Redesigning a nanobody against a DksA/TraR zinc finger protein

The target was a bacterial zinc finger DksA/TraR C4-type domain-containing protein.

Target sequence: MIDAQKYKGRLEEELSKLEEELKSVGHINPKNPADWEASAPNMNVDKADKNEMADAIEEYETNTAVLKELEIRYNNVKKALKKIEDGTYGVCEISGEEIEEDRLNANPAARTCKNHIEEEVSLSS

Starting nanobody: DVQLVESGGGLVQPGGSLRLSCAASGFTSSLRAMSWFRQAPGKEREFIGAIRLRVGITYYAVSEKGRFTISRDNSKNTLYLQMNSLRPEDTAVYYCAAIEGSIGTRREETYDYWGQGTLVTVSS

Computed backbone of the complex, before any changes:
């Protein structure tokens, strides 16, 4: 039996840190508060300098990739906290079995048991 | 306060490989990114690549041709730069740097902490 209160404090702390970092690379979509948009590069670049333009484009693409991964983690942490509230925490979304305690110790926001780790990326938000 | 110490530099022949290390100590939990820069004699310091620490995403300068790889160990306090197919023009002092507050990672002005550098010489 999984003691969900053991993980709640860690999840709340992680949620706060994720919000801080999301703000460093993006902002909340005003039309959808659950969605984040990457910030444009804040570089004053010479558009005639091909290396400066290429670096600015890559920085924006990097921030978009970082934002996307941070958003996934943020949503997973929010889901885990909701599951604790609802009494469903610690159940693999694929098998319906209890998630192993050592997996939850390493990642309290895990959505799958160890046997389905690779399938976790296919789960819907 | 964060301290960064590079190591692994030295003399290597063209075509060779070298792995640089950057050990981070102090209050490293506040760091958002770590990076490698280099400075060849008479040139400005240039960005090589970086990692965003929370998510583990690595990225590199546009001019980089895929010869260099950034990774970190499981403790996440040591950053590596694996350099393959080295050329004489890779001769430079290689610096580790870290960001605490800024979002820009490609310009040296945004970096809060710097190591002392480690010299890599590529020569026959």
């Amino acid at each position: 039996m999984i003691d969900a209160q053991k993980y709640k404090g860690r999840l709340e702390e992680e949620l706060s840190k994720l919000e801080e970092e999301l703000k460093s690379v993006g902002h909340i979509n005003p039309k959808n508060p659950a969605d984040w948009e990457a910030s444009a590069p804040n570089m004053n670049v010479d558009k005639a300098d091909k290396n400066e333009m290429a670096d600015a484009i890559e920085e924006y693409e990097t921030n978009t990739a970082v934002l996307k991964e941070l958003e996934i983690r943020y949503n997973n942490v929010k889901k885990a906290l909701k599951k604790i509230e609802d009494g469903t925490y610690g159940v693999c979304e694929i098998s319906g079995e209890e998630i192993e305690e050592d997996r939850l110790n390493a990642n309290p926001a895990a959505r799958t048991c160890k046997n389905h780790i690779e399938e976790e990326v296919s789960l819907s938000s | 306060d964060v301290q960064l110490v590079e190591s692994g530099g030295g003399l290597v022949q063209p075509g060779g490989s070298l792995r640089l290390s950057c050990a981070a100590s102090g209050f490293t939990s506040s760091l958002r990114a770590m990076s490698w820069f280099r400075q060849a004699p008479g040139k400005e310091r240039e960005f090589i690549g970086a990692i965003r620490l929370r998510v583990g995403i690595t990225y590199y300068a546009v001019s980089e041709k895929g010869r260099f790889t950034i990774s970190r160990d499981n403790s996440k306090n040591t950053l590596y730069l694996q350099m393959n197919s080295l050329r004489p023009e890779d001769t430079a002092v290689y610096y580790c740097a870290a960001i605490e507050g800024s979002i820009g990672t490609r310009r040296e002005e945004t970096y809060d902490y710097w190591g002392q550098g480690t010299l890599v010489t590529v020569s026959s």

Every structure and effect described here was predicted by computer, and no binding was measured.

The first mutant was V55E+T105R+R106Y, with residues numbered sequentially along each chain. In the nanobody's CDR2 loop, V55 lay against target E69 and L70. In CDR3, T105 grazed target E59, while R106 contacted target E58 and E59 and hydrogen-bonded to T62. The modelled interaction got much weaker, so the starting design remained the baseline. No reliable pose emerged, but a glutamate beside target E69 could plausibly cause repulsion.

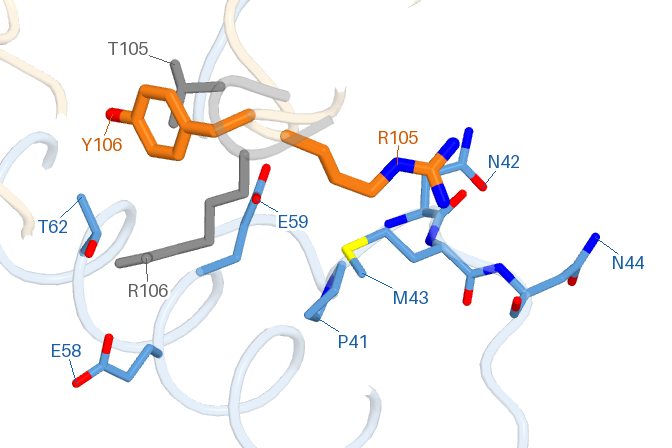
R106Y and T105R overlaid on the earlier pose near target E58, E59 and T62, with old side chains gray, new ones orange and target residues blue. Dashes in these pictures mark polar contacts in a single prediction; some don't hold up in repeat predictions, and the text doesn't count them.

Y59Q+G104L+T105K replaced a CDR2 tyrosine resting on target T62 and two CDR3 residues that skimmed target E59. Predicted affinity hardly moved, and the baseline stayed. The nanobody shifted, with K105 forming a salt bridge to target E59 and Q59 reaching target V66. Its R32 took over a bridge to target E21 from R54, which paired with target E20 instead. Gains and losses may have cancelled.

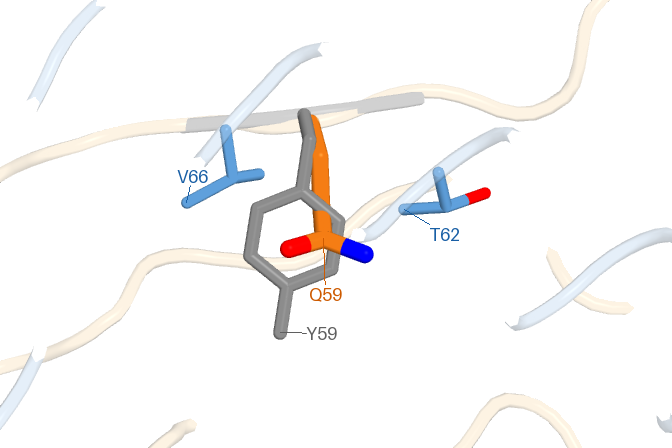
Y59Q beside target T62 and V66, with the old binder overlaid on the new pose.

S102I+G104V altered CDR3, where S102 had no lasting contact and G104 only brushed target E59. The pair was expected to reduce affinity and was dropped. The mutant could not be placed with confidence, leaving the cause unclear.

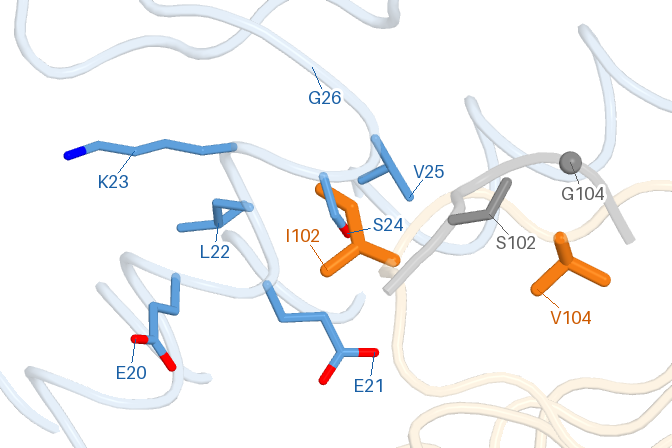
S102I and G104V on the earlier pose, near the target stretch from E20 to G26.

In Y59M+I103F+G104V, the outgoing tyrosine touched target T62, the CDR3 isoleucine sat against target S24 and V25, and the glycine grazed target E59. The modelled interaction got stronger, making this the baseline. M59 still touched target T62, F103 met target S24, and V104 had no stable partner. Elsewhere, framework K65 and CDR3 R106 gained salt bridges to target E58 and E59 respectively, although R106 lost its hydrogen bond to T62. Better charge pairing may explain the gain, but no single replacement can take the credit.

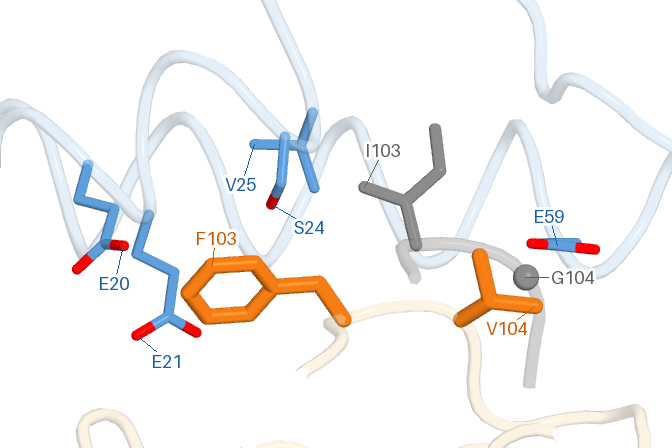
I103F and G104V with target S24, V25 and E59.

Next came V55T+R107K. The binder's V55 was nestled among target V66, E69 and L70, while R107 in CDR3 just reached target N42. Predicted affinity fell sharply, and no dependable pose remained. Threonine is about the size of valine but trades a methyl for a hydroxyl, which may suit this largely nonpolar patch poorly. R107K could also have contributed.

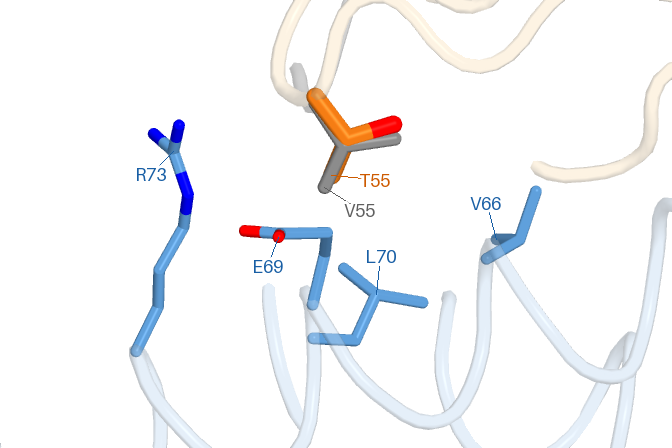
V55T on the earlier pose, among target V66, E69, L70 and R73.

R54K+V55G changed that same valine and its CDR2 neighbour. R54 formed salt bridges with target E14 and E21, lay along K17, L18 and L70, and shared a backbone hydrogen bond with R73. The result was a far weaker modelled interaction with no convincing pose. Lysine keeps the charge but lacks arginine's broad hydrogen-bonding tip, and glycine has no side chain to pack, so either could have hurt.

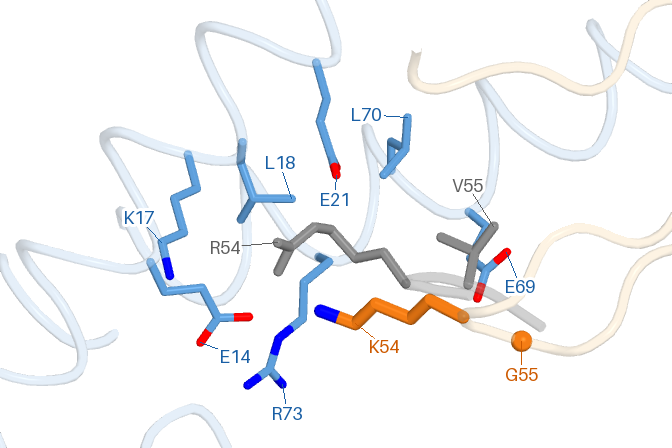
R54K and V55G with target E14, E21, E69, L70 and R73.

R52S removed a CDR2 arginine that made a salt bridge to target E21, hydrogen-bonded to S24 and touched V66. This replacement was expected to enhance affinity, and it joined the baseline. S52 still touched target V66, but the pose shifted and R32 in CDR1 picked up a bridge to target E21. The smaller residue probably let the loops settle more comfortably while another arginine supplied the charge.

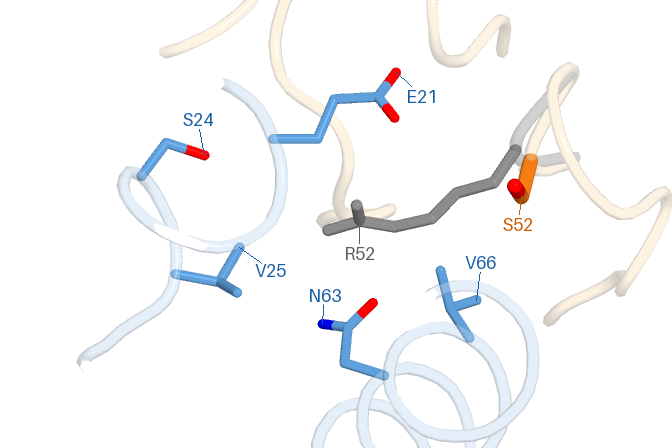
R52S near target E21, S24 and V66.

V104Y replaced a CDR3 valine that now sat against target T62 and shared a backbone hydrogen bond with N63. The modelled interaction weakened greatly. There was no trustworthy pose to inspect, but a tyrosine ring was probably too bulky so close to the target helix.

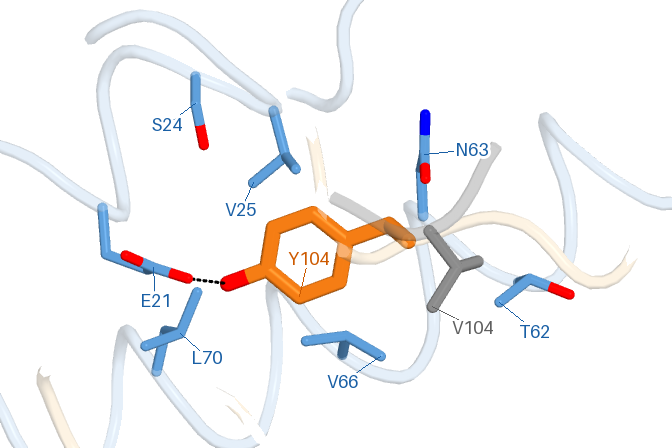
V104Y with target T62, N63 and V66.

T28I+R54K+F103Y spanned all three CDRs. T28 made no regular contact, R54 bridged target E14 and E21, and F103 lay among target V25, N63, V66 and L67. Predicted affinity went down. I28 still had no steady partner, K54 kept only the bridge to target E14, and Y103 made just glancing contacts. The lost bridge and the looser packing are both plausible causes.

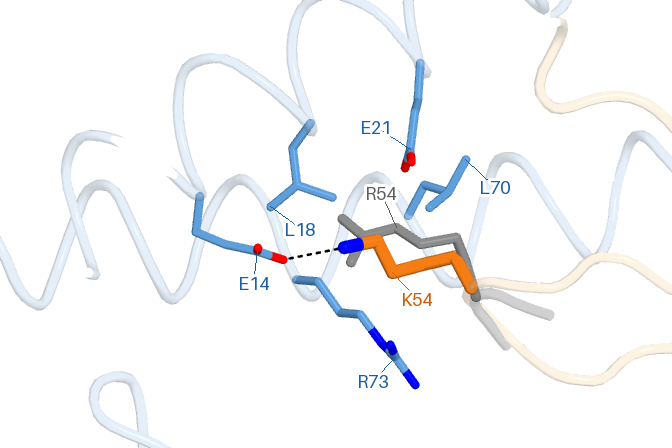
R54K with target E14, E21, L70 and R73.

R54N+M59E replaced the arginine bridging target E14 and E21, along with the CDR2 methionine lying across target E58, E59 and T62. This mutant was expected to reduce affinity severely, and its placement was uncertain. Removing a positive charge and adding a negative one probably made a poor match for these acidic surfaces.

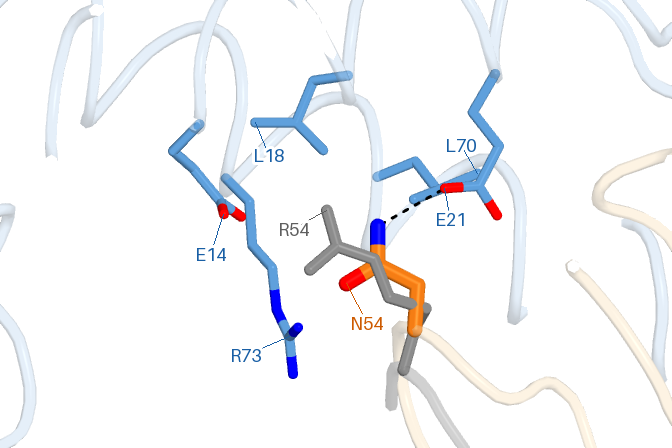
R54N near target E14, L18 and E21.

S102I+E109G changed two CDR3 residues. S102 now lightly touched target E21, S24, V25, V66 and L70, whereas E109 had no consistent contact. The modelled interaction strengthened, and both replacements entered the baseline. I102 packed against target E21, V25 and L70, though the binder's T105 lost a hydrogen bond to target E59. Isoleucine may have filled a nonpolar gap, and removing an acid at 109 may also have helped. S102I had earlier been part of a losing mutant, so its value may depend on the pose and the surrounding residues.

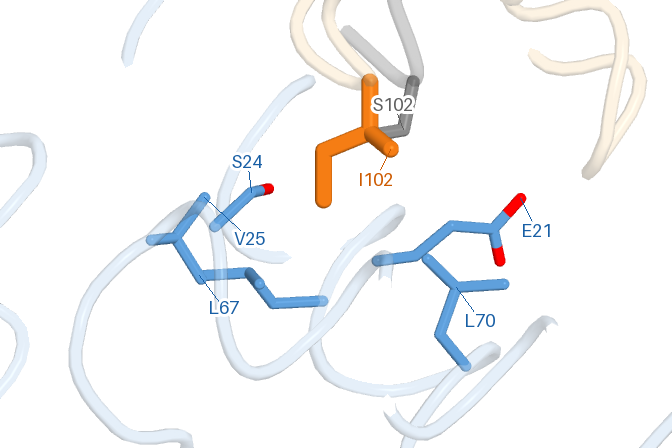
S102I among target E21, V25 and L70.

F103Q+R106I also lay within CDR3. F103 contacted target V25, W36 and N63, while R106 rested on target D55 and A56 and held E59 through a salt bridge and a backbone hydrogen bond. A large drop in predicted affinity followed, with no well-defined pose. The pair put a polar group in a mostly hydrophobic site and took a positive charge from an acidic one, and either may have been costly.

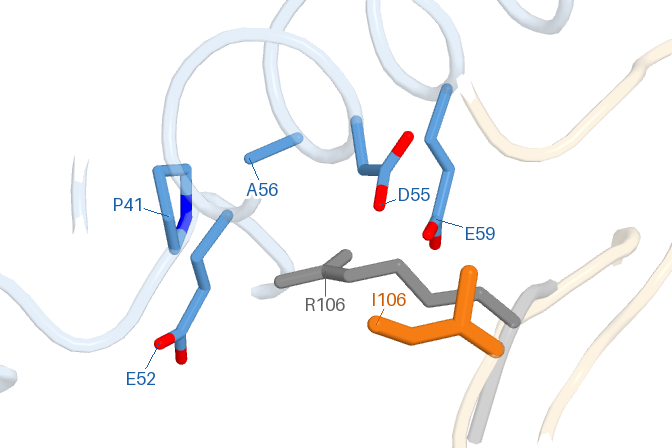
R106I on the earlier pose, near target D55, A56 and E59.

In S52T+R106G, the CDR2 serine had only a slight contact with target V66, and the arginine engaged target D55, A56 and E59. The modelled interaction became much weaker. T52 packed against target V66, but G106 scarcely reached target E59, and the binder's R54 lost its backbone hydrogen bond to target R73. Losing the arginine's contacts is the likelier cause, though the threonine may have disturbed CDR2.

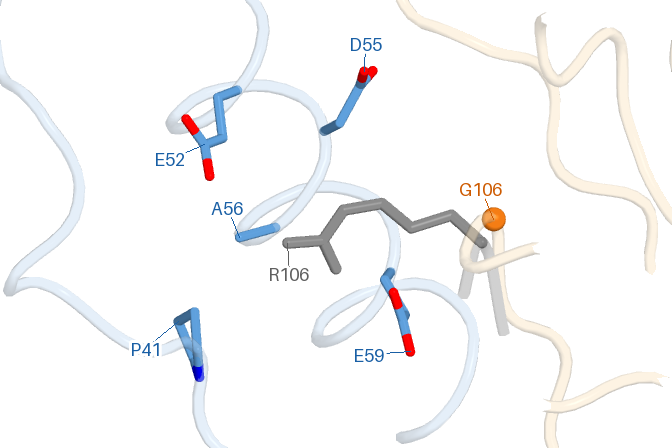
R106G with target D55, A56 and E59.

F103M exchanged the CDR3 ring lying against target V25, W36 and N63 for a flexible side chain. Expected affinity was essentially unchanged, and the baseline kept phenylalanine. Methionine touched the same residues, suggesting that this site does not require an aromatic ring.

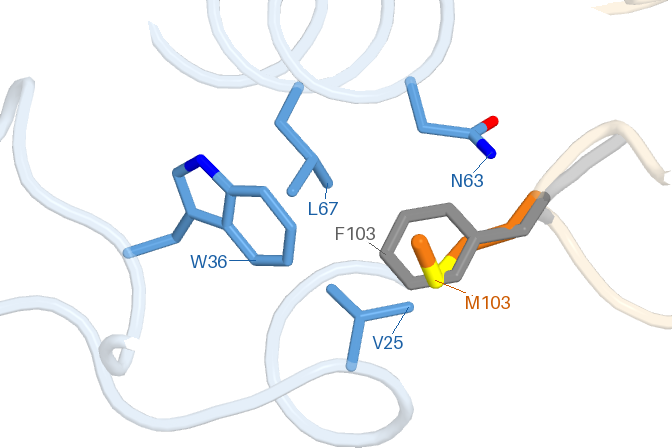
F103M beside target V25, W36 and N63.

R54K+F103K+R106N replaced the binder's partners for target E14 and E21, for V25 and W36, and for E59, respectively. The combination was expected to reduce affinity drastically. No credible pose was found, so blame cannot be divided, but a charge in the hydrophobic site and the loss of both arginines could each have mattered.

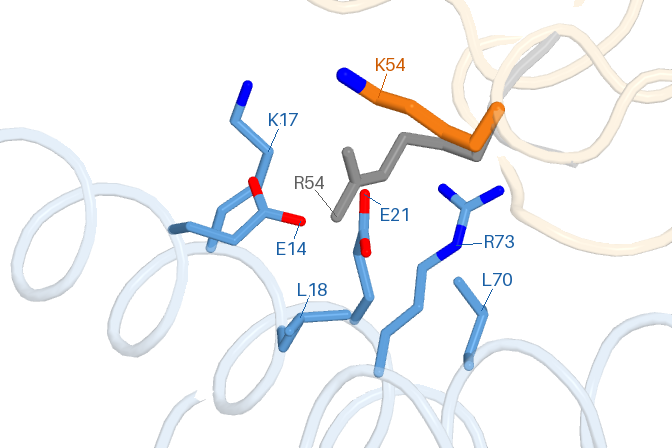
R54K on the earlier pose, near target E14, K17, E21 and R73.

V55N changed only the CDR2 valine seated against target V66, E69 and L70. The modelled interaction got far weaker. N55 merely skimmed target A65, V66 and E69, and neighbouring R54 lost its bridge to target E14 and its backbone hydrogen bond to R73. Valine's nonpolar packing probably steadies this part of the loop, which also fits the losses in mutants carrying glutamate, threonine or glycine here.

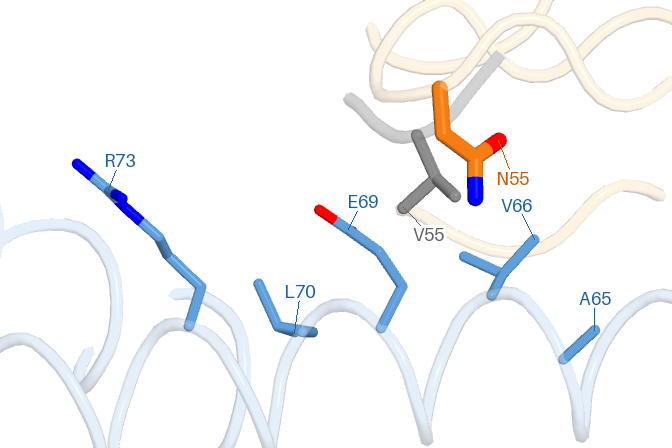
V55N with target A65, V66, E69 and L70.

F103I restored the original CDR3 residue where phenylalanine touched target V25, W36 and N63. Predicted affinity stayed about level, so the baseline was retained. I103 contacted target V25 and N63 but not W36. The binder's I102 lost contact with target V25, while T105 regained its hydrogen bond to target E59. Several hydrophobic shapes seem to serve at 103.

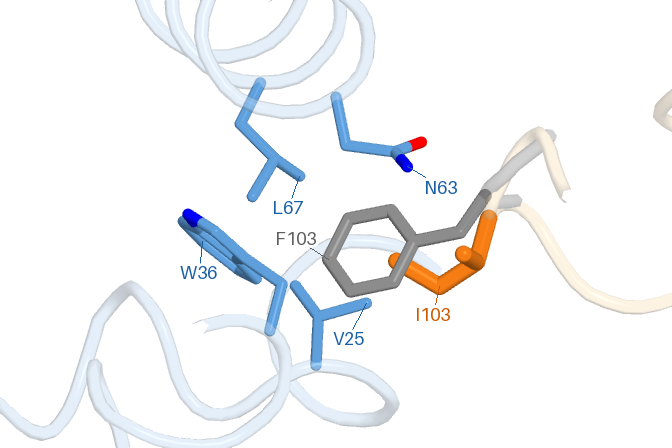
F103I near target V25, W36, N63 and L67.

M59H+F103N replaced the CDR2 methionine on target E58, E59 and T62 and the CDR3 phenylalanine on target V25, W36 and N63. It left the modelled interaction much weaker. H59 preserved methionine's contacts, and framework K65 gained a bridge to target E58, but N103 held on to target N63 alone. Lost hydrophobic packing at 103 is the likely explanation, although an effect of histidine cannot be excluded.

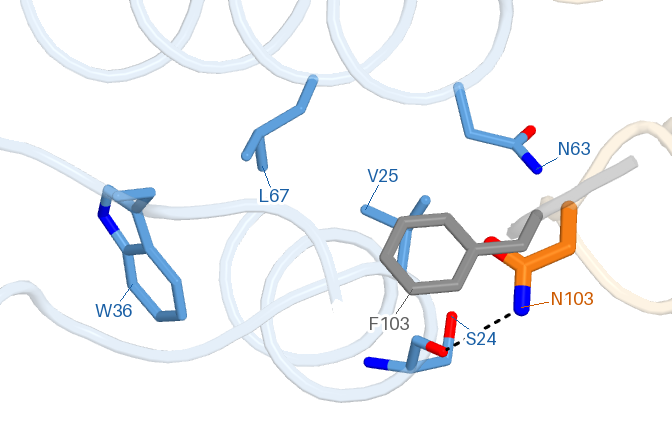
F103N with target V25, W36 and N63.

The best design overall was R52S+Y59M+S102I+I103F+G104V+E109G. Its modelled interaction was far stronger than the starting nanobody's, and its interface was predicted with moderate confidence.

Final sequence: DVQLVESGGGLVQPGGSLRLSCAASGFTSSLRAMSWFRQAPGKEREFIGAISLRVGITMYAVSEKGRFTISRDNSKNTLYLQMNSLRPEDTAVYYCAAIEGIFVTRREGTYDYWGQGTLVTVSS

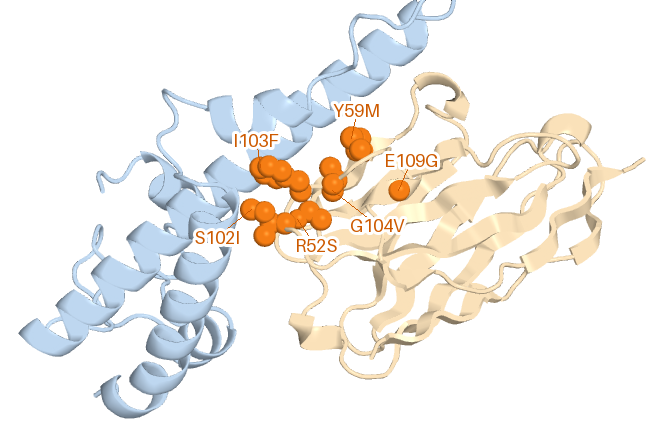
The final complex, with the target pale blue, the binder pale orange and side chains that differ from the start shown as orange spheres.

Against this target, the predictions favor hydrophobic packing on its helices, flanked by arginines that meet its glutamates. The packing comes from binder V55 and I57 around target V66, M59 and V104 on target T62, and I102 and F103 around target V25. Valine at 55 has particularly clear support, and position 103 appears to accept phenylalanine, methionine or isoleucine about equally. The salt bridges run from binder R32 to target E21, from R54 to target E14 and E21, and from R106 to target E59. Every mutant that replaced R54 or R106 had lower predicted affinity, although each carried other replacements too.

The predictions also favor serine over arginine at binder position 52, so a salt bridge is not always worth the space it takes. They argue against polar residues or glycine at 55, polar or charged residues at 103, a bulky ring at 104 and, more tentatively, new acidic side chains facing the target's glutamates.